# Shaping a minibinder for an archaeal SCP2 domain

The target is an SCP2 sterol-binding domain-containing protein from a Candidatus Jordarchaeia archaeon: MVKFFTLDFFKGLANELNKNPAFQSSMADFKGSMILRAVDKNLSVYFEINNGKLENLKTAEAGDKADYILEGSYDTWVRIGKAELMAREAIMSGAIKLEGSFMTLVSYADGFGVLLGTMAQAPKEF

The starting design is a helical minibinder of 94 residues: SSKQFQEDFKKFIEEKNVEKLAEELKETGEKGKKAMAKFLLDEEIFEAFIDALIKSSKEETVKKLLKEFKEGVLKDKENAYTNILNFLHLWVPN

In silico complex, binder last:
């Protein structure tokens, strides 16, 4: 089992999403870079979503930039990864801090919903 | 709790800056307005969003109109999507 929120975890997630037709169609015209951070554990990932595919996955460094940066505690990410907390509720409550266009993320909620659902089903240990 | 969630979301909207949110919505066009109207069909999200707009408004006539709109949507759930989408078009013209 791969550890949750590691680069290996996100590479496995990308492999599943990159062959998921629902993700590809819902994100077909999306282009953007993302950083996800579990700030208290110093865990991070950078990746790009380009036309329905996740690309260029790497560990994000301090000071790295992206079109969307989402930061929260590891425990918050664990609750999202278990589907115990909806990511949109975490953002709206401030448990996840978002830098970037909120309305653009809402516009692609179906695609991000597939991403989060795939994350919840992915084999992992915490 | 539901009340704590609504207060937190109001702060999120206020911190994002209402004018900046309107600019983001304008950039996403009709797709964004339809997605946002669907997003606002959740009554807790809708109430918190409208309450944040009311709080950020400087004019009492605008506050009153937003309060009446809020009540009207909550009382007419059958037409909520259409009424919210029409509001978004008035708030952020194409």
């Amino acid at each position: 089992m791969v550890k949750f929120f590691t680069l290996d975890f996100f590479k496995g997630l990308a492999n599943e999403l990159n062959k998921n037709p629902a993700f590809q169609s819902s994100m077909a015209d999306f282009k953007g870079s993302m950083i996800l951070r579990a700030v208290d554990k110093n865990l991070s990932v950078y990746f790009e979503i380009n036309n329905g595919k996740l690309e260029n996955l790497k560990t994000a460094e301090a000071g790295d930039k992206a079109d969307y940066i989402l930061e929260g505690s590891y425990d918050t990410w664990v609750r999202i990864g278990k589907a115990e907390l909806m990511a949109r509720e975490a953002i709206m409550s401030g448990a996840i801090k978002l830098e970037g266009s909120f309305m653009t993320l809402v516009s692609y909620a179906d695609g991000f919903g597939v991403l989060l659902g795939t994350m919840a089903q992915a084999p992992k240990e915490f | 709790s539901s009340k704590q969630f609504q207060e937190d979301f109001k702060k999120f909207i206020e911190e994002k800056n209402v004018e900046k949110l309107a600019e983001e919505l304008k950039e996403t066009g009709e797709k964004g307005k339809k997605a946002m109207a669907k997003f606002l069909l959740d009554e807790e999200i809708f109430e918190a969003f409208i309450d944040a707009l009311i709080k950020s408004s400087k004019e009492e006539t605008v506050k009153k109109l937003l309060k009446e709109f809020k009540e009207g949507v909550l009382k007419d759930k059958e037409n909520a999507y259409t009424n919210i989408l029409n509001f978004l078009h008035l708030w952020v013209p194409n």

The site on the target is largely hydrophobic, with Ile91 and Met92 on one helical stretch and Phe102, Met103 and Val106 on another. Around them lie polar side chains, including Asp29 and Ser93, and accessible backbone near Gly100. The binder's helix 1 covers the Met92 side, its helix 2 meets Met103, and its helix 3 runs across Val106.

All structures and effects on binding here are computed, based on a prediction model's assessment of the interface, and none is measured. Each variant is compared with its parent, the best design so far.

## Phe9 to Ile and Lys16 to Ile

What happens when Phe9 and Lys16, both in the binder's helix 1, become isoleucine? The variant is expected to be a much weaker binder. In the parent, Phe9 rests against the target's Met92 and Lys16 hydrogen-bonds to the backbone of its Gly100. Isoleucine offers neither a ring nor a side-chain donor, and the variant cannot be placed reliably on the target. Either replacement could be responsible.

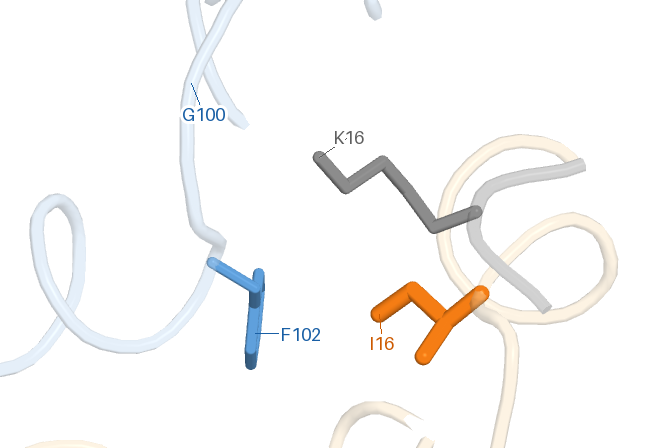
Lys16 to Ile, with the old side chain in gray, the new one in orange and the target's Gly100 and Phe102 in blue. Here and below, any dashes link polar atoms that lie close in one sampled model; a bond that most other predictions lack is treated as absent in the text.

## Phe9 to Tyr

How does the binder respond to Phe9 to Tyr alone? It is expected to bind far more weakly. The contact with the target's Met92 gives way to a complex with no dependable arrangement. Tyrosine adds only a hydroxyl, which suggests that this spot has little room or no partner for a polar group.

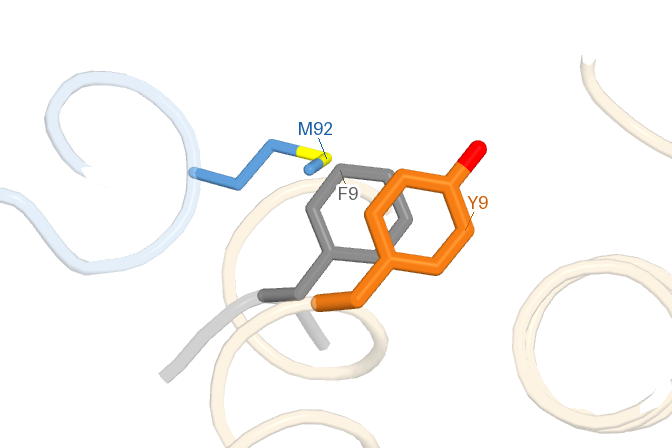
Phe9 to Tyr beside the target's Met92.

## Phe9 to Tyr and Thr28 to Ile

What if Phe9 to Tyr comes with Thr28 to Ile in helix 2? Again, a much weaker binder is expected. The parent's Thr28 touches the target's Met103 and Thr104, but the variant's placement is too uncertain to assign contacts. Since the tyrosine alone is so damaging, we learn only that isoleucine does not rescue it.

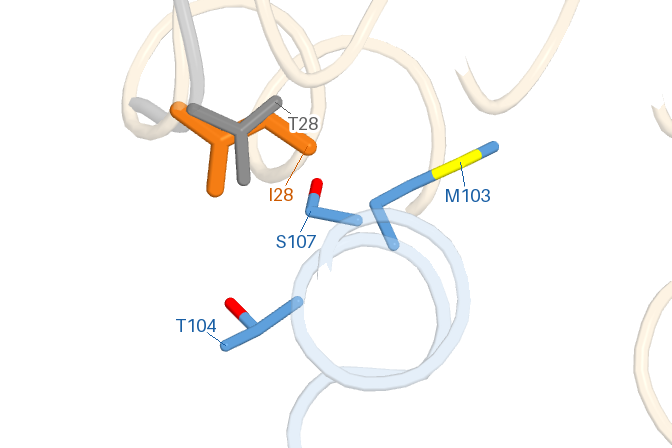
Thr28 to Ile, overlaid on the parent's pose, near the target's Met103, Thr104 and Ser107.

## Phe12 to Glu

What does Phe12 to Glu do in helix 1? This variant is expected to be a weaker binder. The phenyl ring lies against the target's Ile91, Met92 and Phe102, whereas glutamate finds no lasting contact and the binder sits differently. A carboxylate is costly to remove from water, and this nonpolar patch probably offers nothing in return.

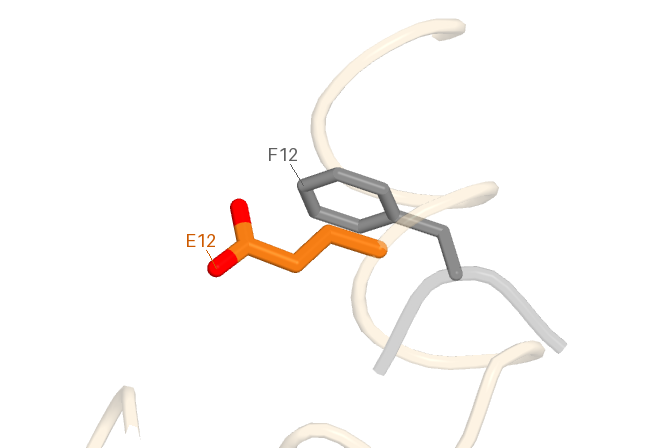
Phe12 to Glu, with the parent overlaid on the new pose.

## Phe9 to Leu and Glu24 to Gln

How do Phe9 to Leu and, in helix 2, Glu24 to Gln fare together? The result is expected to be a far weaker binder, and no convincing complex emerges. The parent's Glu24 lies against the target's Ser101 and Met103 and hydrogen-bonds to the backbone of Phe102 and Met103. Neutral glutamine may accept those bonds less well, and leucine may cover the target's Met92 poorly, but the effects cannot be separated.

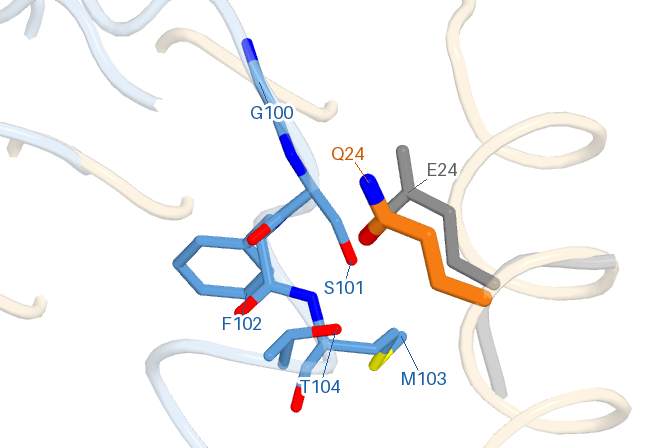
Glu24 to Gln, overlaid on the parent's pose, beside the target's Gly100 through Thr104.

## Lys16 to Arg and Phe39 to Met

What comes of pairing Lys16 to Arg with Phe39 to Met in helix 3? The variant is expected to be a stronger binder, and it becomes the parent.

Arg16 keeps the hydrogen bond to the target's Gly100 backbone, reaches the backbone of Leu98 and leans on Phe102. Met39 touches the target's Met92, Phe102 and Val106, as the ring did, and the binder's Lys31 gains contact with the target's Ser107. Arginine's broad tip can bridge backbone carbonyls, while flexible methionine may settle more easily, so either or both could help.

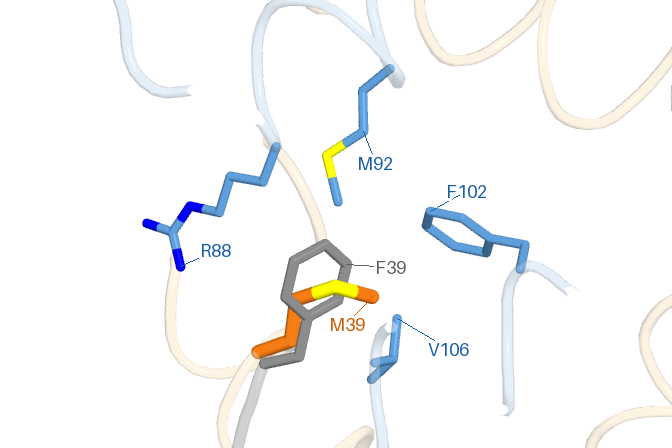
Phe39 to Met among the target's Arg88, Met92, Phe102 and Val106.

## Ile45 to Val

Does Ile45 to Val in helix 4 make a difference? It is expected to give a comparable binder, and the parent keeps isoleucine. Both side chains reach the target's Met92, so the extra carbon seems to matter little.

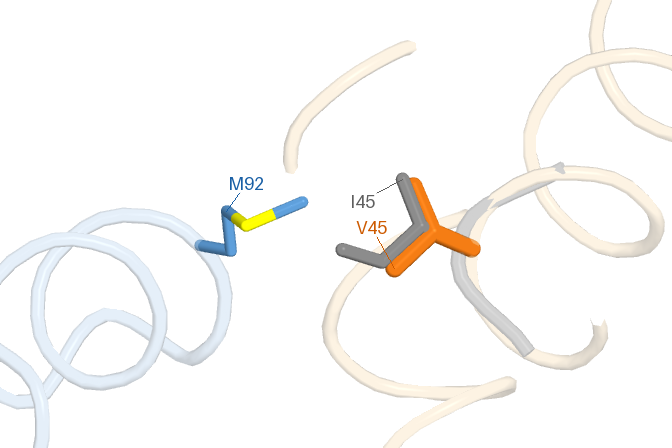
Ile45 to Val next to the target's Met92.

## Phe9 to Trp

What about a larger ring in helix 1, with Phe9 to Trp? A much weaker binder is expected. Tryptophan retains the target's Met92 and also reaches Phe102, but other contacts disappear. The binder's Arg16, Leu21 and Met39 let go of the target's Leu98, Phe102 and Met92, respectively. The added bulk plausibly disturbs the surrounding fit, so a new contact needs weighing against losses nearby.

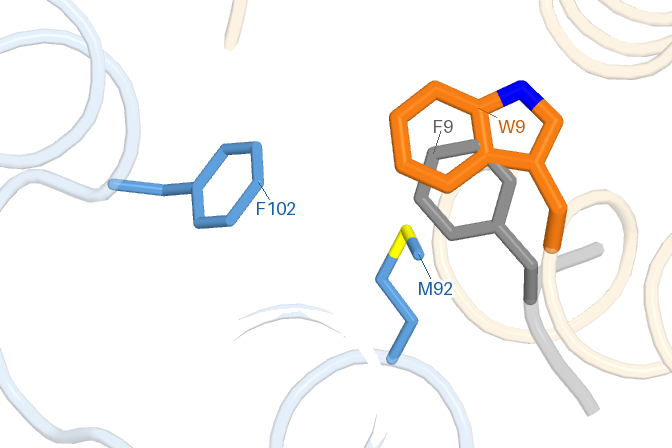
Phe9 to Trp with the target's Met92 and Phe102.

## Phe12 to Gln and Glu24 to Leu

What follows from Phe12 to Gln together with Glu24 to Leu? This pair is expected to make a weaker binder. The design takes a different pose in which neither new residue holds on to the target. It gives up both the ring on the target's Ile91, Met92 and Phe102 and the hydrogen bonds to the backbone of Phe102 and Met103. Each replacement seems to put unsuitable chemistry opposite its patch, though their shares are unknown.

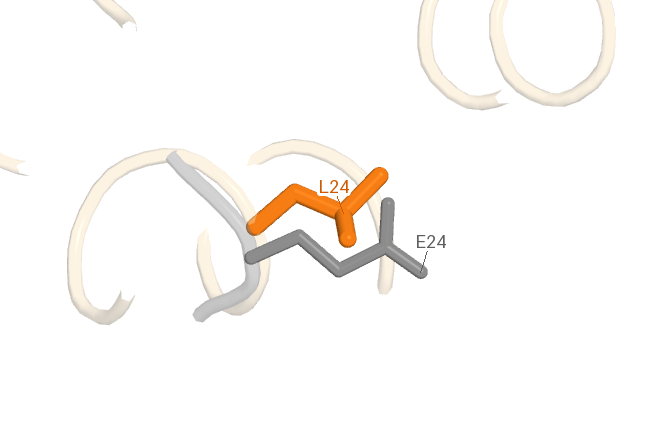
Glu24 to Leu, with the parent overlaid on the new pose.

## Ser2 to Lys and Met36 to Phe

How does the design take Ser2 to Lys in helix 1 and Met36 to Phe in helix 3? It is expected to be a stronger binder, and both replacements carry forward. Where Met36 touches the target's Met103, Phe36 spans Met103 and Val106. The binder's position 2 has no persistent contact before or after. Wider hydrophobic coverage is the more visible explanation, although neither replacement is tested alone.

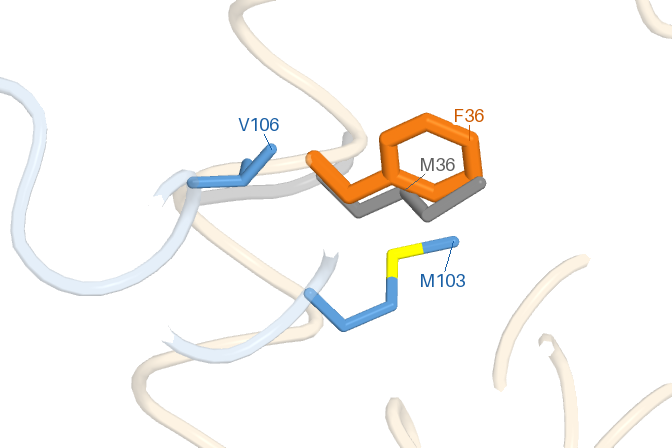
Met36 to Phe against the target's Met103 and Val106.

## Phe5 to Lys

What is the effect of Phe5 to Lys, early in helix 1? The variant is expected to be a much weaker binder. Phe5 sits on the target's Met92, while lysine only grazes Glu89, and the binder's Met39 parts from the target's Val106. A nearby opposite charge apparently cannot make up for the lost nonpolar packing.

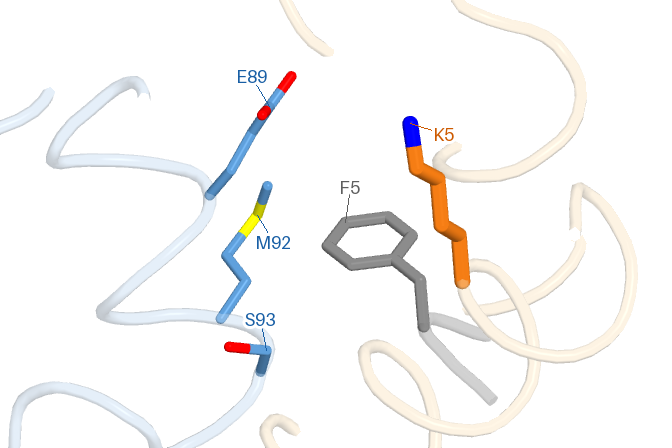
Phe5 to Lys near the target's Glu89, Met92 and Ser93.

## Phe5 to Leu and Ala35 to Leu

What if the binder's Phe5 and, in helix 3, Ala35 both become leucine? Expect a far weaker binder, with no trustworthy placement on the target. The parent's small Ala35 lies against the target's Val106 and Ser107, where leucine may not fit. Losing the ring beside the target's Met92 could also account for the result.

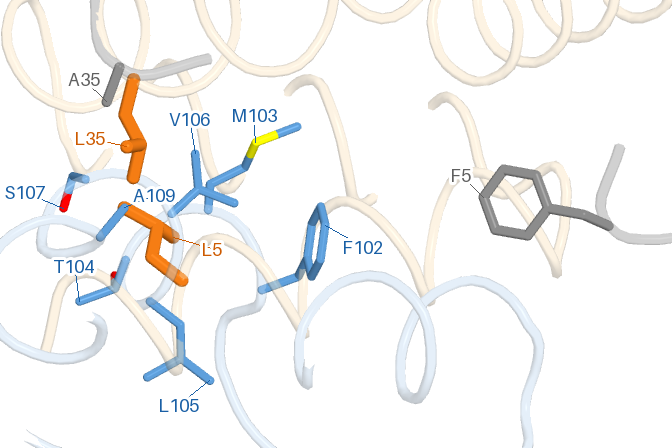
Ala35 to Leu and Phe5 to Leu, overlaid on the parent's pose, with target residues including Met103, Val106 and Ser107.

## Arg16 to Tyr

Where does Arg16 to Tyr in helix 1 lead? It is expected to yield a weaker binder. Tyrosine keeps the hydrogen bond to the target's Gly100, trades the Leu98 backbone for that of Phe102, and rests against Phe102 as well. Meanwhile, the binder's Leu21 loses touch with that same target residue. The rigid ring may win its place at the expense of existing packing.

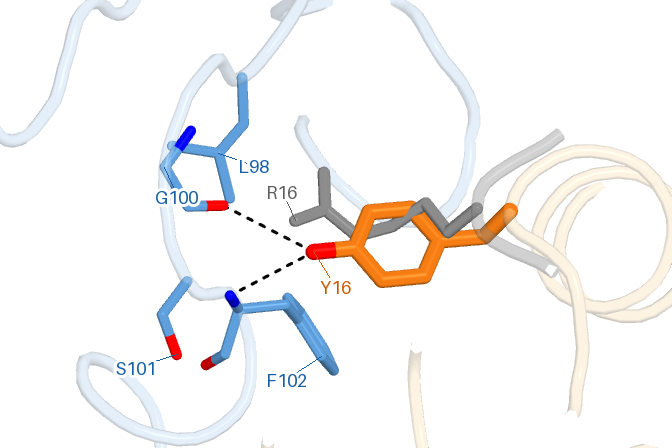
Arg16 to Tyr beside the target's Leu98, Gly100, Ser101 and Phe102.

## Asp8 to Glu and Lys38 to Arg

Do Asp8 to Glu in helix 1 and Lys38 to Arg in helix 3 change anything? Together they are expected to give a weaker binder. Both charges are preserved, either acid touches the target's Ser93, and neither basic residue engages the target consistently. The contacts do not explain this result.

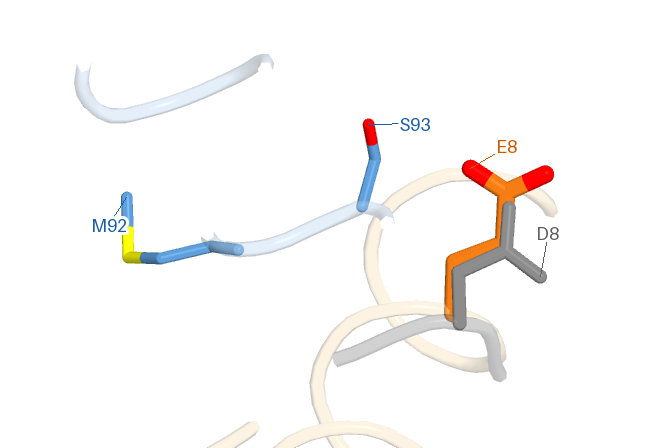
Asp8 to Glu near the target's Met92 and Ser93.

## Ile45 to Phe

How does Ile45 to Phe play out in helix 4? This is expected to be a much weaker binder. The ring keeps the target's Met92 and extends to Arg88, but the binder's Phe5 loses its own hold on Met92. Given that the smaller valine is tolerated, crowding around the methionine is a reasonable explanation.

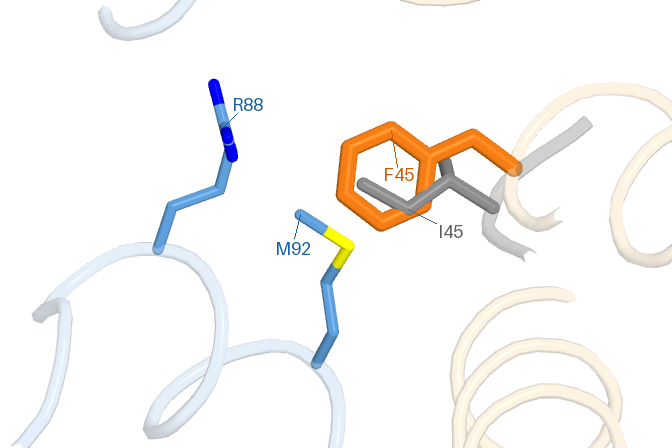
Ile45 to Phe with the target's Arg88 and Met92.

## Ala48 to Gly

What does removing a methyl group from helix 4, with Ala48 to Gly, bring? A stronger binder is expected, and this variant is the new parent. Neither residue makes sustained contact with the target, so the contacts offer no explanation. A small adjustment within the binder is possible, but that is conjecture.

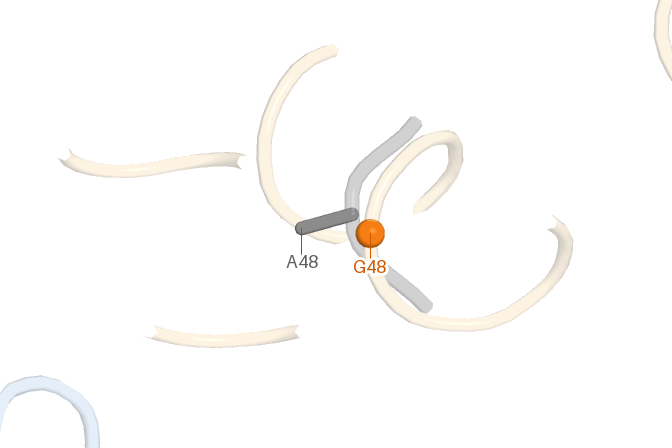
Ala48 to Gly, with no target residue close enough to be drawn.

## Leu21 to Phe and Phe36 to His

What results from Leu21 to Phe in helix 2 alongside Phe36 to His? The variant is expected to be a far weaker binder, and its position on the target is unresolved. In the parent, Leu21 meets the target's Phe102 and Met103, and Phe36 meets its Met103 and Val106. The larger Phe21 could crowd this patch, the more polar His36 could match it poorly, or both.

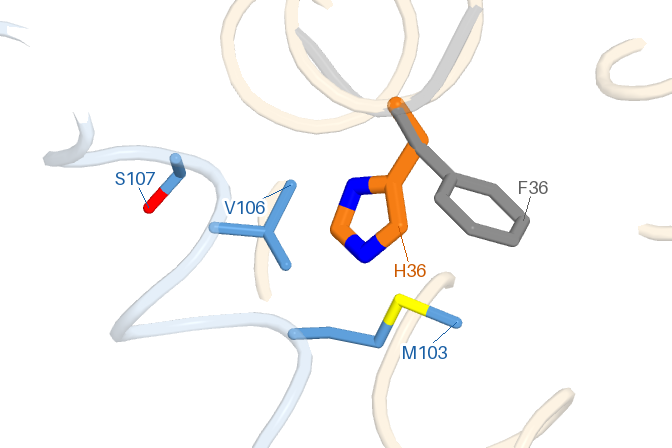
Phe36 to His, overlaid on the parent's pose, near the target's Met103, Val106 and Ser107.

## Glu24 to Asn

How does Glu24 to Asn in helix 2 fare by itself? It is expected to produce a much weaker binder. Asparagine still touches the target's Met103, but the contact with Ser101 and the hydrogen bonds to the Phe102 and Met103 backbone are gone. The binder shifts, and its Leu21 leaves the target's Phe102. Glutamate's reach and charge probably suit the backbone NH groups at the start of this target helix, in keeping with the glutamine and leucine variants.

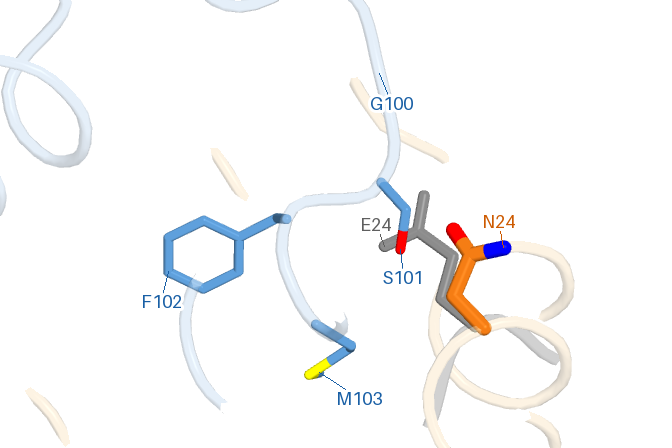
Glu24 to Asn beside the target's Gly100, Ser101, Phe102 and Met103.

## The resulting design

The best design carries Ser2 to Lys, Lys16 to Arg, Met36 to Phe, Phe39 to Met and Ala48 to Gly, and is expected to be a much stronger binder than the starting design.

Its sequence is: SKKQFQEDFKKFIEERNVEKLAEELKETGEKGKKAFAKMLLDEEIFEGFIDALIKSSKEETVKKLLKEFKEGVLKDKENAYTNILNFLHLWVPN

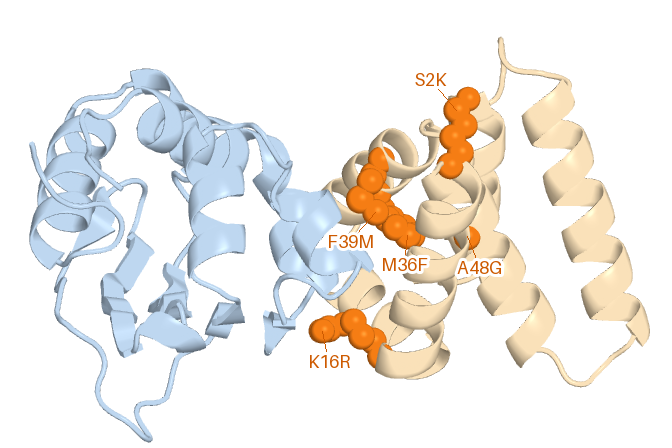
The final complex, with the target in pale blue, the binder in pale orange and side chains that differ from the start as orange spheres.

## What this target wants from a binder

The predictions favor closely fitted nonpolar side chains around the target's Met92 and Phe102: phenylalanine at binder positions 5, 9 and 12, and isoleucine or valine at 45. The binder's Leu21, Leu25, Thr28, Ala35, Phe36 and Met39 extend the cover over the target's Met103 and Val106, although Phe36 and Met39 each arrive as half of a pair.

Among polar contacts, the predictions favor side chains that reach the target's backbone: glutamate at binder position 24 for Phe102 and Met103, and arginine at 16 for Leu98 and Gly100. The binder's Lys31 forms a salt bridge with the target's Asp29, whose worth is untested. Glycine at binder position 48 is favored without any evident contact.

The predictions argue against putting charged or polar groups in place of the helix 1 phenylalanines, enlarging binder positions 9 and 45, and replacing Glu24 with a shorter, neutral side chain. At this site, a bulky residue that gains a contact while its neighbors lose theirs is expected to make a weaker binder.